# Designing a minibinder for a DUF1232 protein

The target is a DUF1232 domain-containing protein from a Chloroflexota bacterium.

Target sequence: MDFYDWLKQDIAAYEGRHDDLIYLAPEFYRLLTNLLDDARLPGRLRPLVSCAIAYFILPADVIPEELYGPYGYVDDIFLCAFVADQVREQVGMDEILAENWEGEAAIIPLVQEVLAKEQDLIGDERERILRYTGCDRLLSAGEPVPASSA

Starting binder: QEEEEEEELRRRLRRLKRELIQLIVMFVSVNDDDEFLKSIMEKFEEIKMARRRGGGGSFEETIEEMEKVFRELFDRLSDDGKELFEEILEELQ

The two are predicted to dock like this:
Amino acid sequence: MDFYDWLKQDIAAYEGRHDDLIYLAPEFYRLLTNLLDDARLPGRLRPLVSCAIAYFILPADVIPEELYGPYGYVDDIFLCAFVADQVREQVGMDEILAENWEGEAAIIPLVQEVLAKEQDLIGDERERILRYTGCDRLLSAGEPVPASSA
Amino acid sequence: QEEEEEEELRRRLRRLKRELIQLIVMFVSVNDDDEFLKSIMEKFEEIKMARRRGGGGSFEETIEEMEKVFRELFDRLSDDGKELFEEILEELQ
């Protein structure tokens, strides 16, 4: 059984909070792997995308909700959306997400919705997740700080 | 007692996960070998599927499989790469 089909089965019976997002976990994972294979992805962003992929597939997330079944995918999905948004912003084109997204819903509004729901999905854990994965260092080391007022 | 042992194993698993993520990130930053990276990701996928399928393989079994992948990645690093990785781990302390 390939991993995408396995993910579909792993989430299929879930009924609970954020089920609309949890059902999209396979599509979010596929987005990350498709981005990594996309020639338009700058080499400097490959470590960031790889970080989110590894966090998604390795057990024992920073938030231990994985012990409660599929609900544990919420921090994986949040990190995926966070990284996807960074890729879109730094590449400067929405098409890099849209063309690599295999879900039916439009990916840009979906990413924006996931990020807007930060508190509901992961509470105050964003900085802890970014530090745990090293994503915070990748964002600082590779990029100048954007002008906030521009 | 059993709760304390499980918590220690969970902390060990979390630490190993962090180390593996850093090792992958470092490998990707300096290496263009997409076939190797894909093979590593497939091993992680297998670990995840095995843990879920078997009614939850023990934390010990999961740690053992992850340590095997860690060793494979680490042994592939040059001596300079190994030194850099140890410096990264110290910074994460």

All structures and binding changes here are computed, and none has been checked by experiment.

## 1. L20I and E45N

What follows from L20I in binder helix 1 and E45N in helix 2?

Prediction: The modelled interaction gets much weaker. Binder I20 still meets target L58. E45 lay against target F3 and I57 and hydrogen-bonded to Y29, while the shorter asparagine reaches only F3, a likely cost. The starting binder remains the working design.

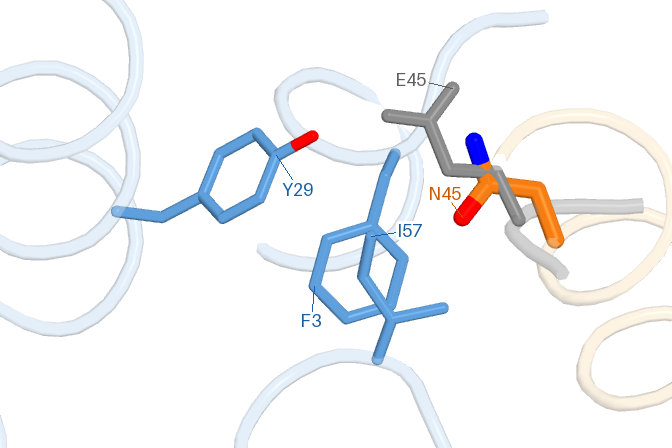
E45N beside target F3, Y29 and I57, with the old side chain gray, the new one orange and target residues blue. Throughout, dashed lines are the polar contacts of just the one model drawn; the discussion ignores those that don't recur across predictions.

## 2. R10Y and V28L

How does helix 1 take R10Y with V28L?

Prediction: This mutant underperforms in silico. Tyrosine gains contact with target A60 and P64 and bonds to the D61 backbone, but leucine trades valine's contacts with target R46 and P47 for S50. Added contacts need not mean a better fit.

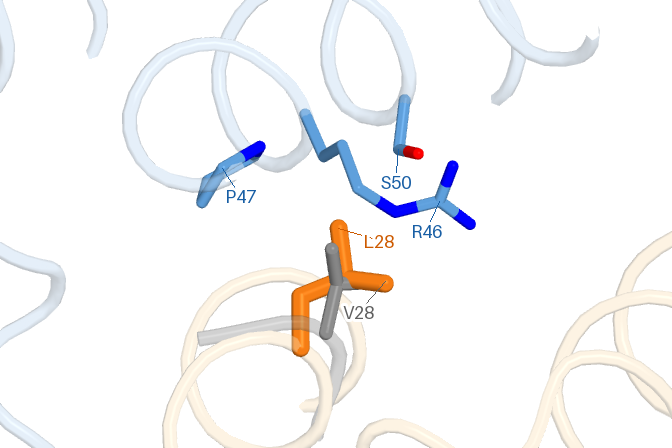
V28L with target R46, P47 and S50.

## 3. R18H and S29Q

What about R18H and S29Q, both in helix 1?

Prediction: The modelled interaction is essentially unchanged. Histidine preserves arginine's packing and backbone bond with target Y132, and glutamine reaches target P47, which serine only grazed. Binder K17 loses its salt bridge to target D61, suggesting that pairing is dispensable.

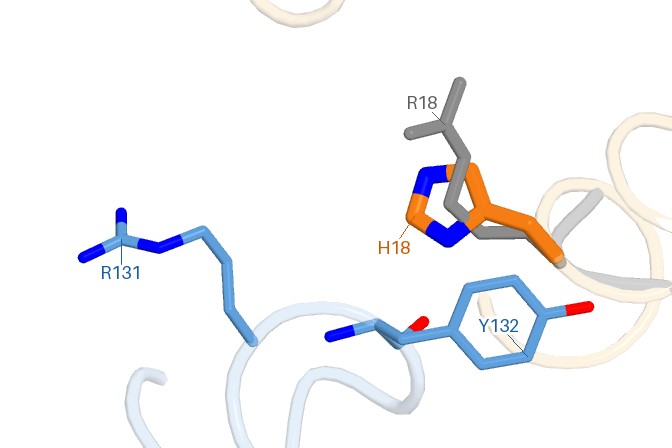
R18H with target R131 and Y132.

## 4. K17M and F44V

How do K17M in helix 1 and F44V in helix 2 fare?

Prediction: The mutant underperforms badly in silico. Lysine hydrogen-bonded to the backbone of target Y55, L58 and P59, whereas methionine, lacking an amino group, merely rests on L58 and P59. Valine retains phenylalanine's partners, target I57 and L58, but may cover them less fully.

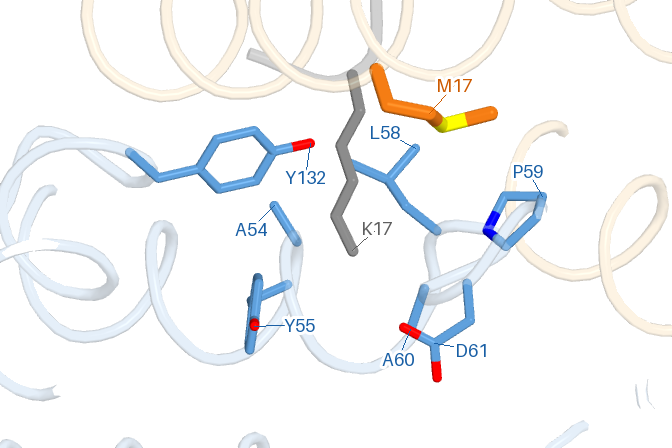
K17M with target Y55, L58, P59, D61 and Y132.

## 5. R14K and E91V

Does pairing R14K in helix 1 with E91V in helix 4 matter?

Prediction: In silico, it comes out about even. Lysine keeps the bond to target Y132, which uses the binder's backbone and so needs no particular side chain. Binder E91 only skimmed target R137, leaving valine little to lose.

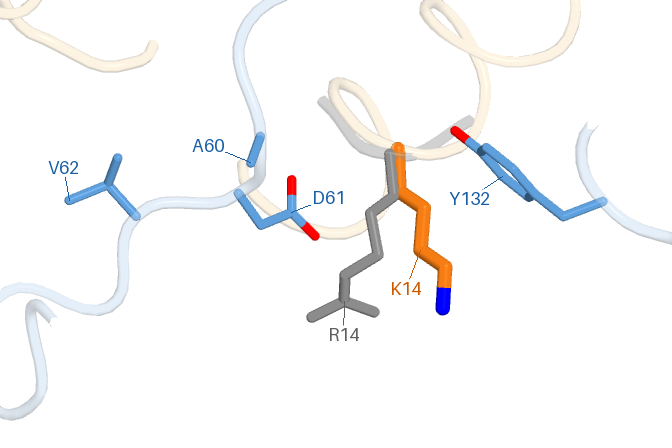
R14K with target A60, D61, V62 and Y132.

## 6. K17M and R18L

What if K17M comes with its helix 1 neighbour R18L?

Prediction: The modelled interaction weakens. Leucine still leans on target Y132 but loses the backbone bond. Methionine touches target L58 and I63 without making lysine's hydrogen bonds. Both K17M mutants fall behind, which points to those bonds, though neither isolates the swap.

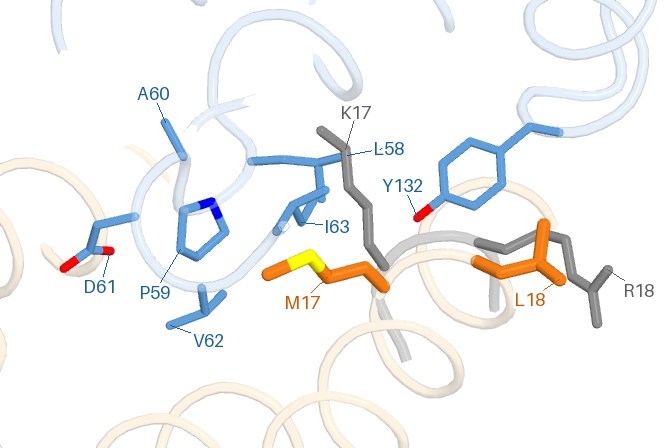
K17M and R18L with target L58, P59, I63 and Y132.

## 7. R14Y and E45Y

What do R14Y in helix 1 and E45Y in helix 2 bring?

Prediction: A far weaker modelled interaction. Binder Y14 keeps the backbone bond to target Y132. Binder Y45 settles against target W6, abandoning F3, I57 and the Y29 hydrogen bond, so the ring seems a poor fit for glutamate's site.

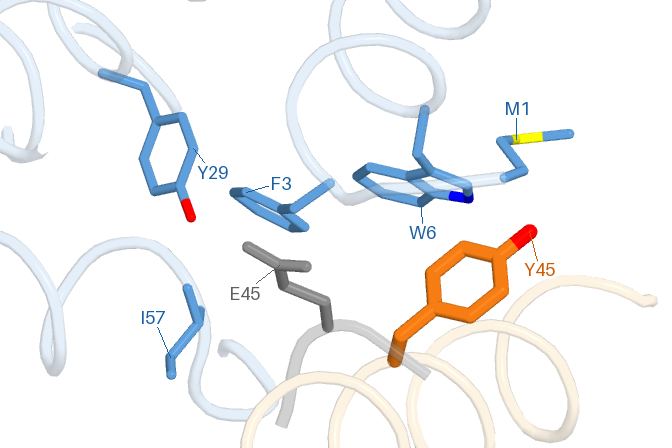
E45Y with target F3, W6, Y29 and I57.

## 8. R10Q and M41F

Where do R10Q in helix 1 and M41F in helix 2 lead?

Prediction: This mutant outperforms the working design in silico, and both swaps are carried forward. Arginine hardly reached target L67, and glutamine has no lasting contact. Phenylalanine keeps methionine's partners, target I53 and I57, and adds S50. Its broad ring plausibly covers this largely hydrophobic patch better, although neither swap is tested alone.

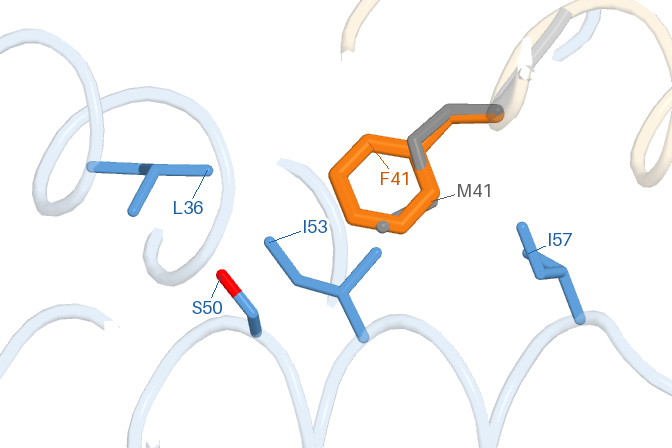
M41F with target L36, S50, I53 and I57.

## 9. V28Y and F41T

How does the binder respond to V28Y in helix 1 and F41T in helix 2?

Prediction: The modelled interaction gets weaker. Tyrosine reaches target L36 and S50 and makes a backbone bond with R46, but leaves P47. Small, polar threonine holds only target I57, giving up S50 and I53, consistent with position 41 needing hydrophobic bulk.

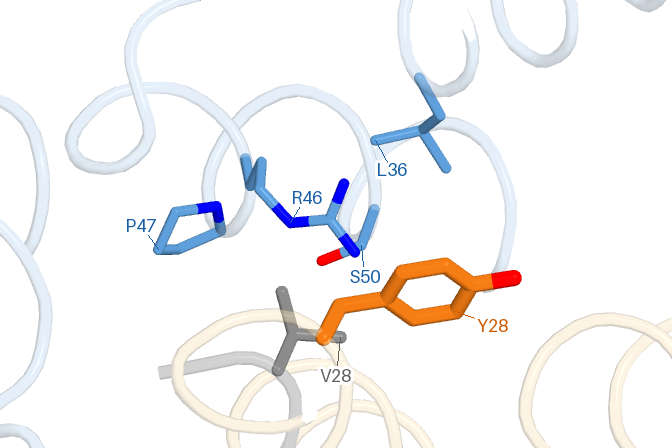
V28Y with target L36, R46, P47 and S50.

## 10. L37Y and F59I

What comes of L37Y in helix 2 with F59I in helix 3?

Prediction: The mutant roughly ties the working design in silico and is set aside. Tyrosine rests on target L36, which leucine only brushed. Neither residue at binder position 59 stays in touch with the target. Both positions look peripheral.

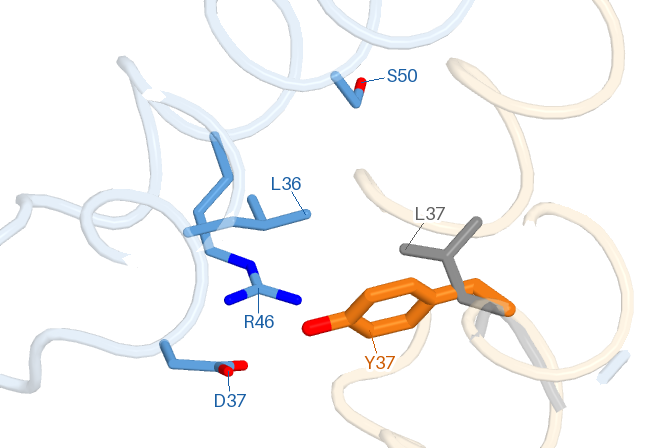
L37Y with target L36, D37, R46 and S50.

## 11. I21M and E45D

What is the effect of I21M in helix 1 and E45D in helix 2?

Prediction: The mutant underperforms by a wide margin in silico. Methionine keeps isoleucine's contacts with target C51, A54, Y55 and T133, adding L58. Aspartate has glutamate's charge but is a carbon shorter, and scarcely reaches target F3, Y29 or I57. Charge alone appears insufficient here.

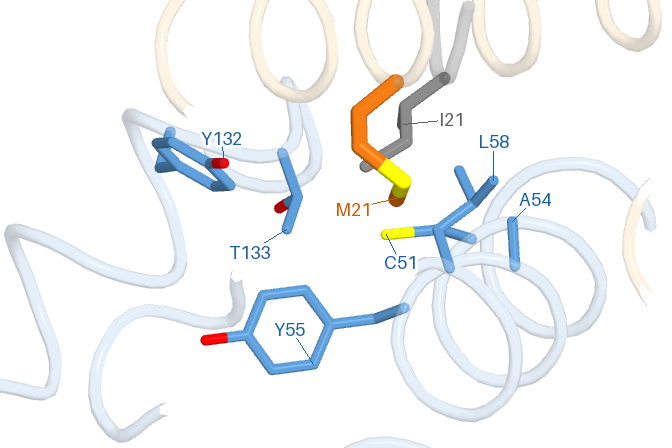
I21M with target C51, A54, Y55, L58 and T133.

## 12. E45P and R52N

How does helix 2 handle E45P and R52N?

Prediction: The modelled interaction weakens sharply. Asparagine, like arginine, contacts target W6. Proline preserves packing with target F3 and I57, but cannot hydrogen-bond to Y29 and may distort the helix. Binder D34 and K38 also lose their salt bridges to target R46 and D37.

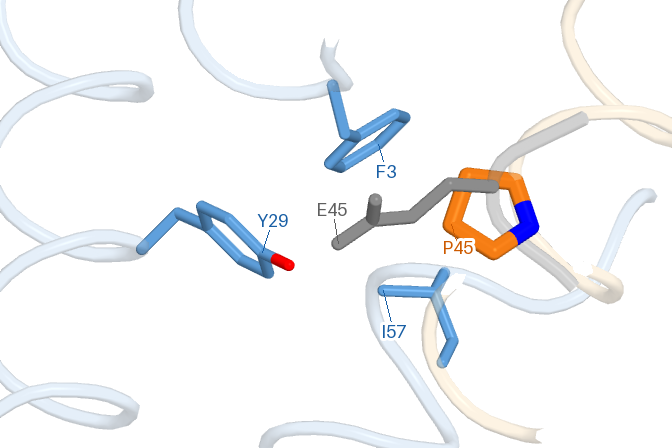
E45P with target F3, Y29 and I57.

## 13. I24L and S29L

What changes with I24L and S29L in helix 1?

Prediction: Very little, in silico. The leucines turn glancing contacts with target S50 and P47 into closer packing, while binder F41 slips off target I57. The gains and the loss may cancel.

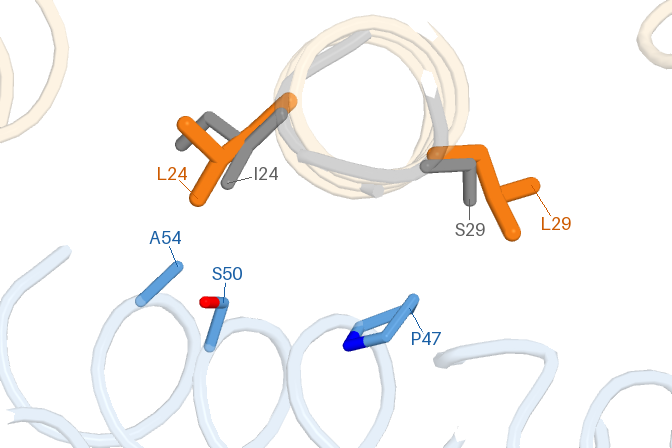
I24L and S29L with target P47, S50 and A54.

## 14. F44V and E45N

What happens when F44V and E45N meet in helix 2?

Prediction: The modelled interaction is much weaker. Valine still touches target I57 and L58, while asparagine again keeps F3 but loses I57 and the Y29 bond. That bond vanishes with every replacement of binder E45, making its loss a plausible common cause.

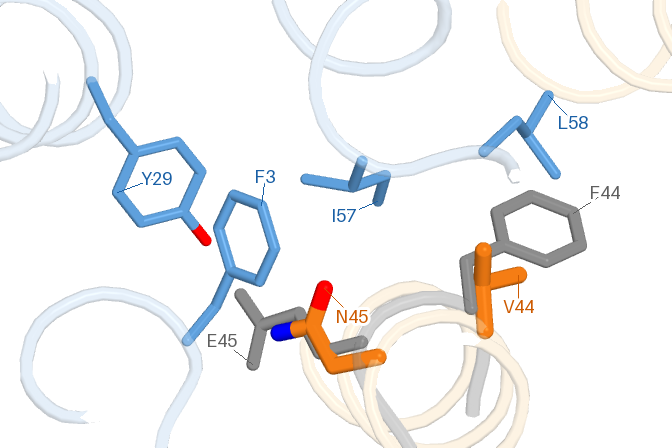
E45N and F44V with target F3, Y29, I57 and L58.

## 15. L20W and F44I

How do L20W in helix 1 and F44I in helix 2 compare?

Prediction: The mutant outperforms the working design in silico and replaces it. Tryptophan meets target L58, as leucine did, and isoleucine retains I57 and L58. Binder M66 now reaches L58 too. Repacking around this hydrophobic loop residue may help, but the contacts cannot say which swap is responsible.

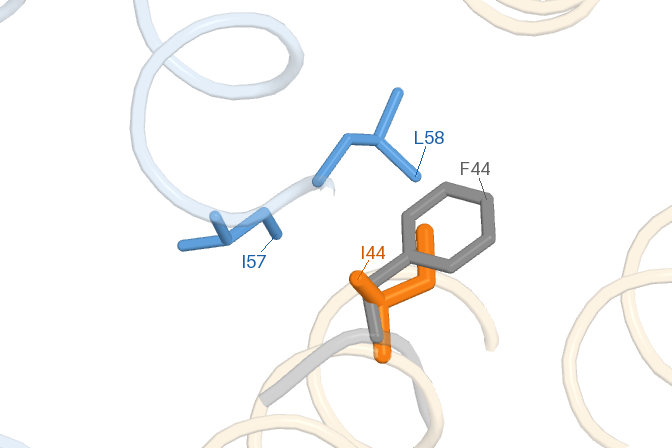
F44I with target I57 and L58.

## The final design

The best design carries R10Q, L20W, M41F and F44I. It far outperforms the starting binder in silico, and its interface is predicted with confidence.

Final sequence: QEEEEEEELQRRLRRLKREWIQLIVMFVSVNDDDEFLKSIFEKIEEIKMARRRGGGGSFEETIEEMEKVFRELFDRLSDDGKELFEEILEELQ

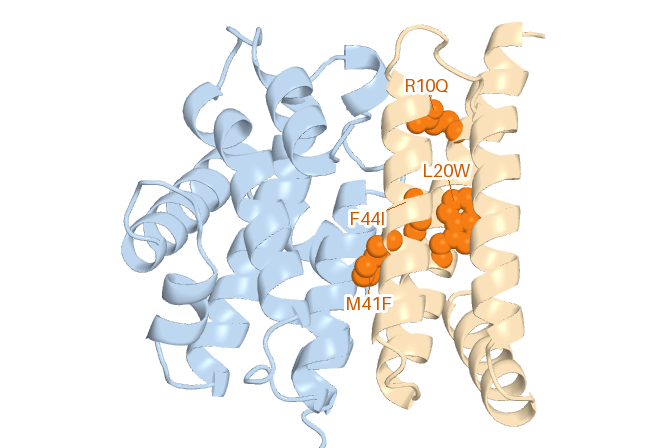
The final complex, with the target pale blue, the binder pale orange and the changed side chains as orange spheres.

## What this target wants

Because the swaps come in pairs, these preferences are inferences. The predictions favor glutamate at binder position 45, long enough to lie across target F3 and I57 and bond to Y29. They also favor lysine at 17, bonding to the backbone of target Y55 and L58.

Hydrophobic side chains suit the surface from target I53 to L58: phenylalanine at binder position 41, and tryptophan at 20 together with isoleucine at 44. Supporting contacts come from binder I21 on target Y55, and binder K48 and M49 on target F3 and W6. Binder positions 14 and 18 hold target Y132 partly through backbone bonds, and tolerate lysine and histidine respectively.

The predictions argue against replacing binder E45 or making K17 hydrophobic. More tentatively, they discourage enlarging V28 or shrinking 41 to threonine or 44 to valine.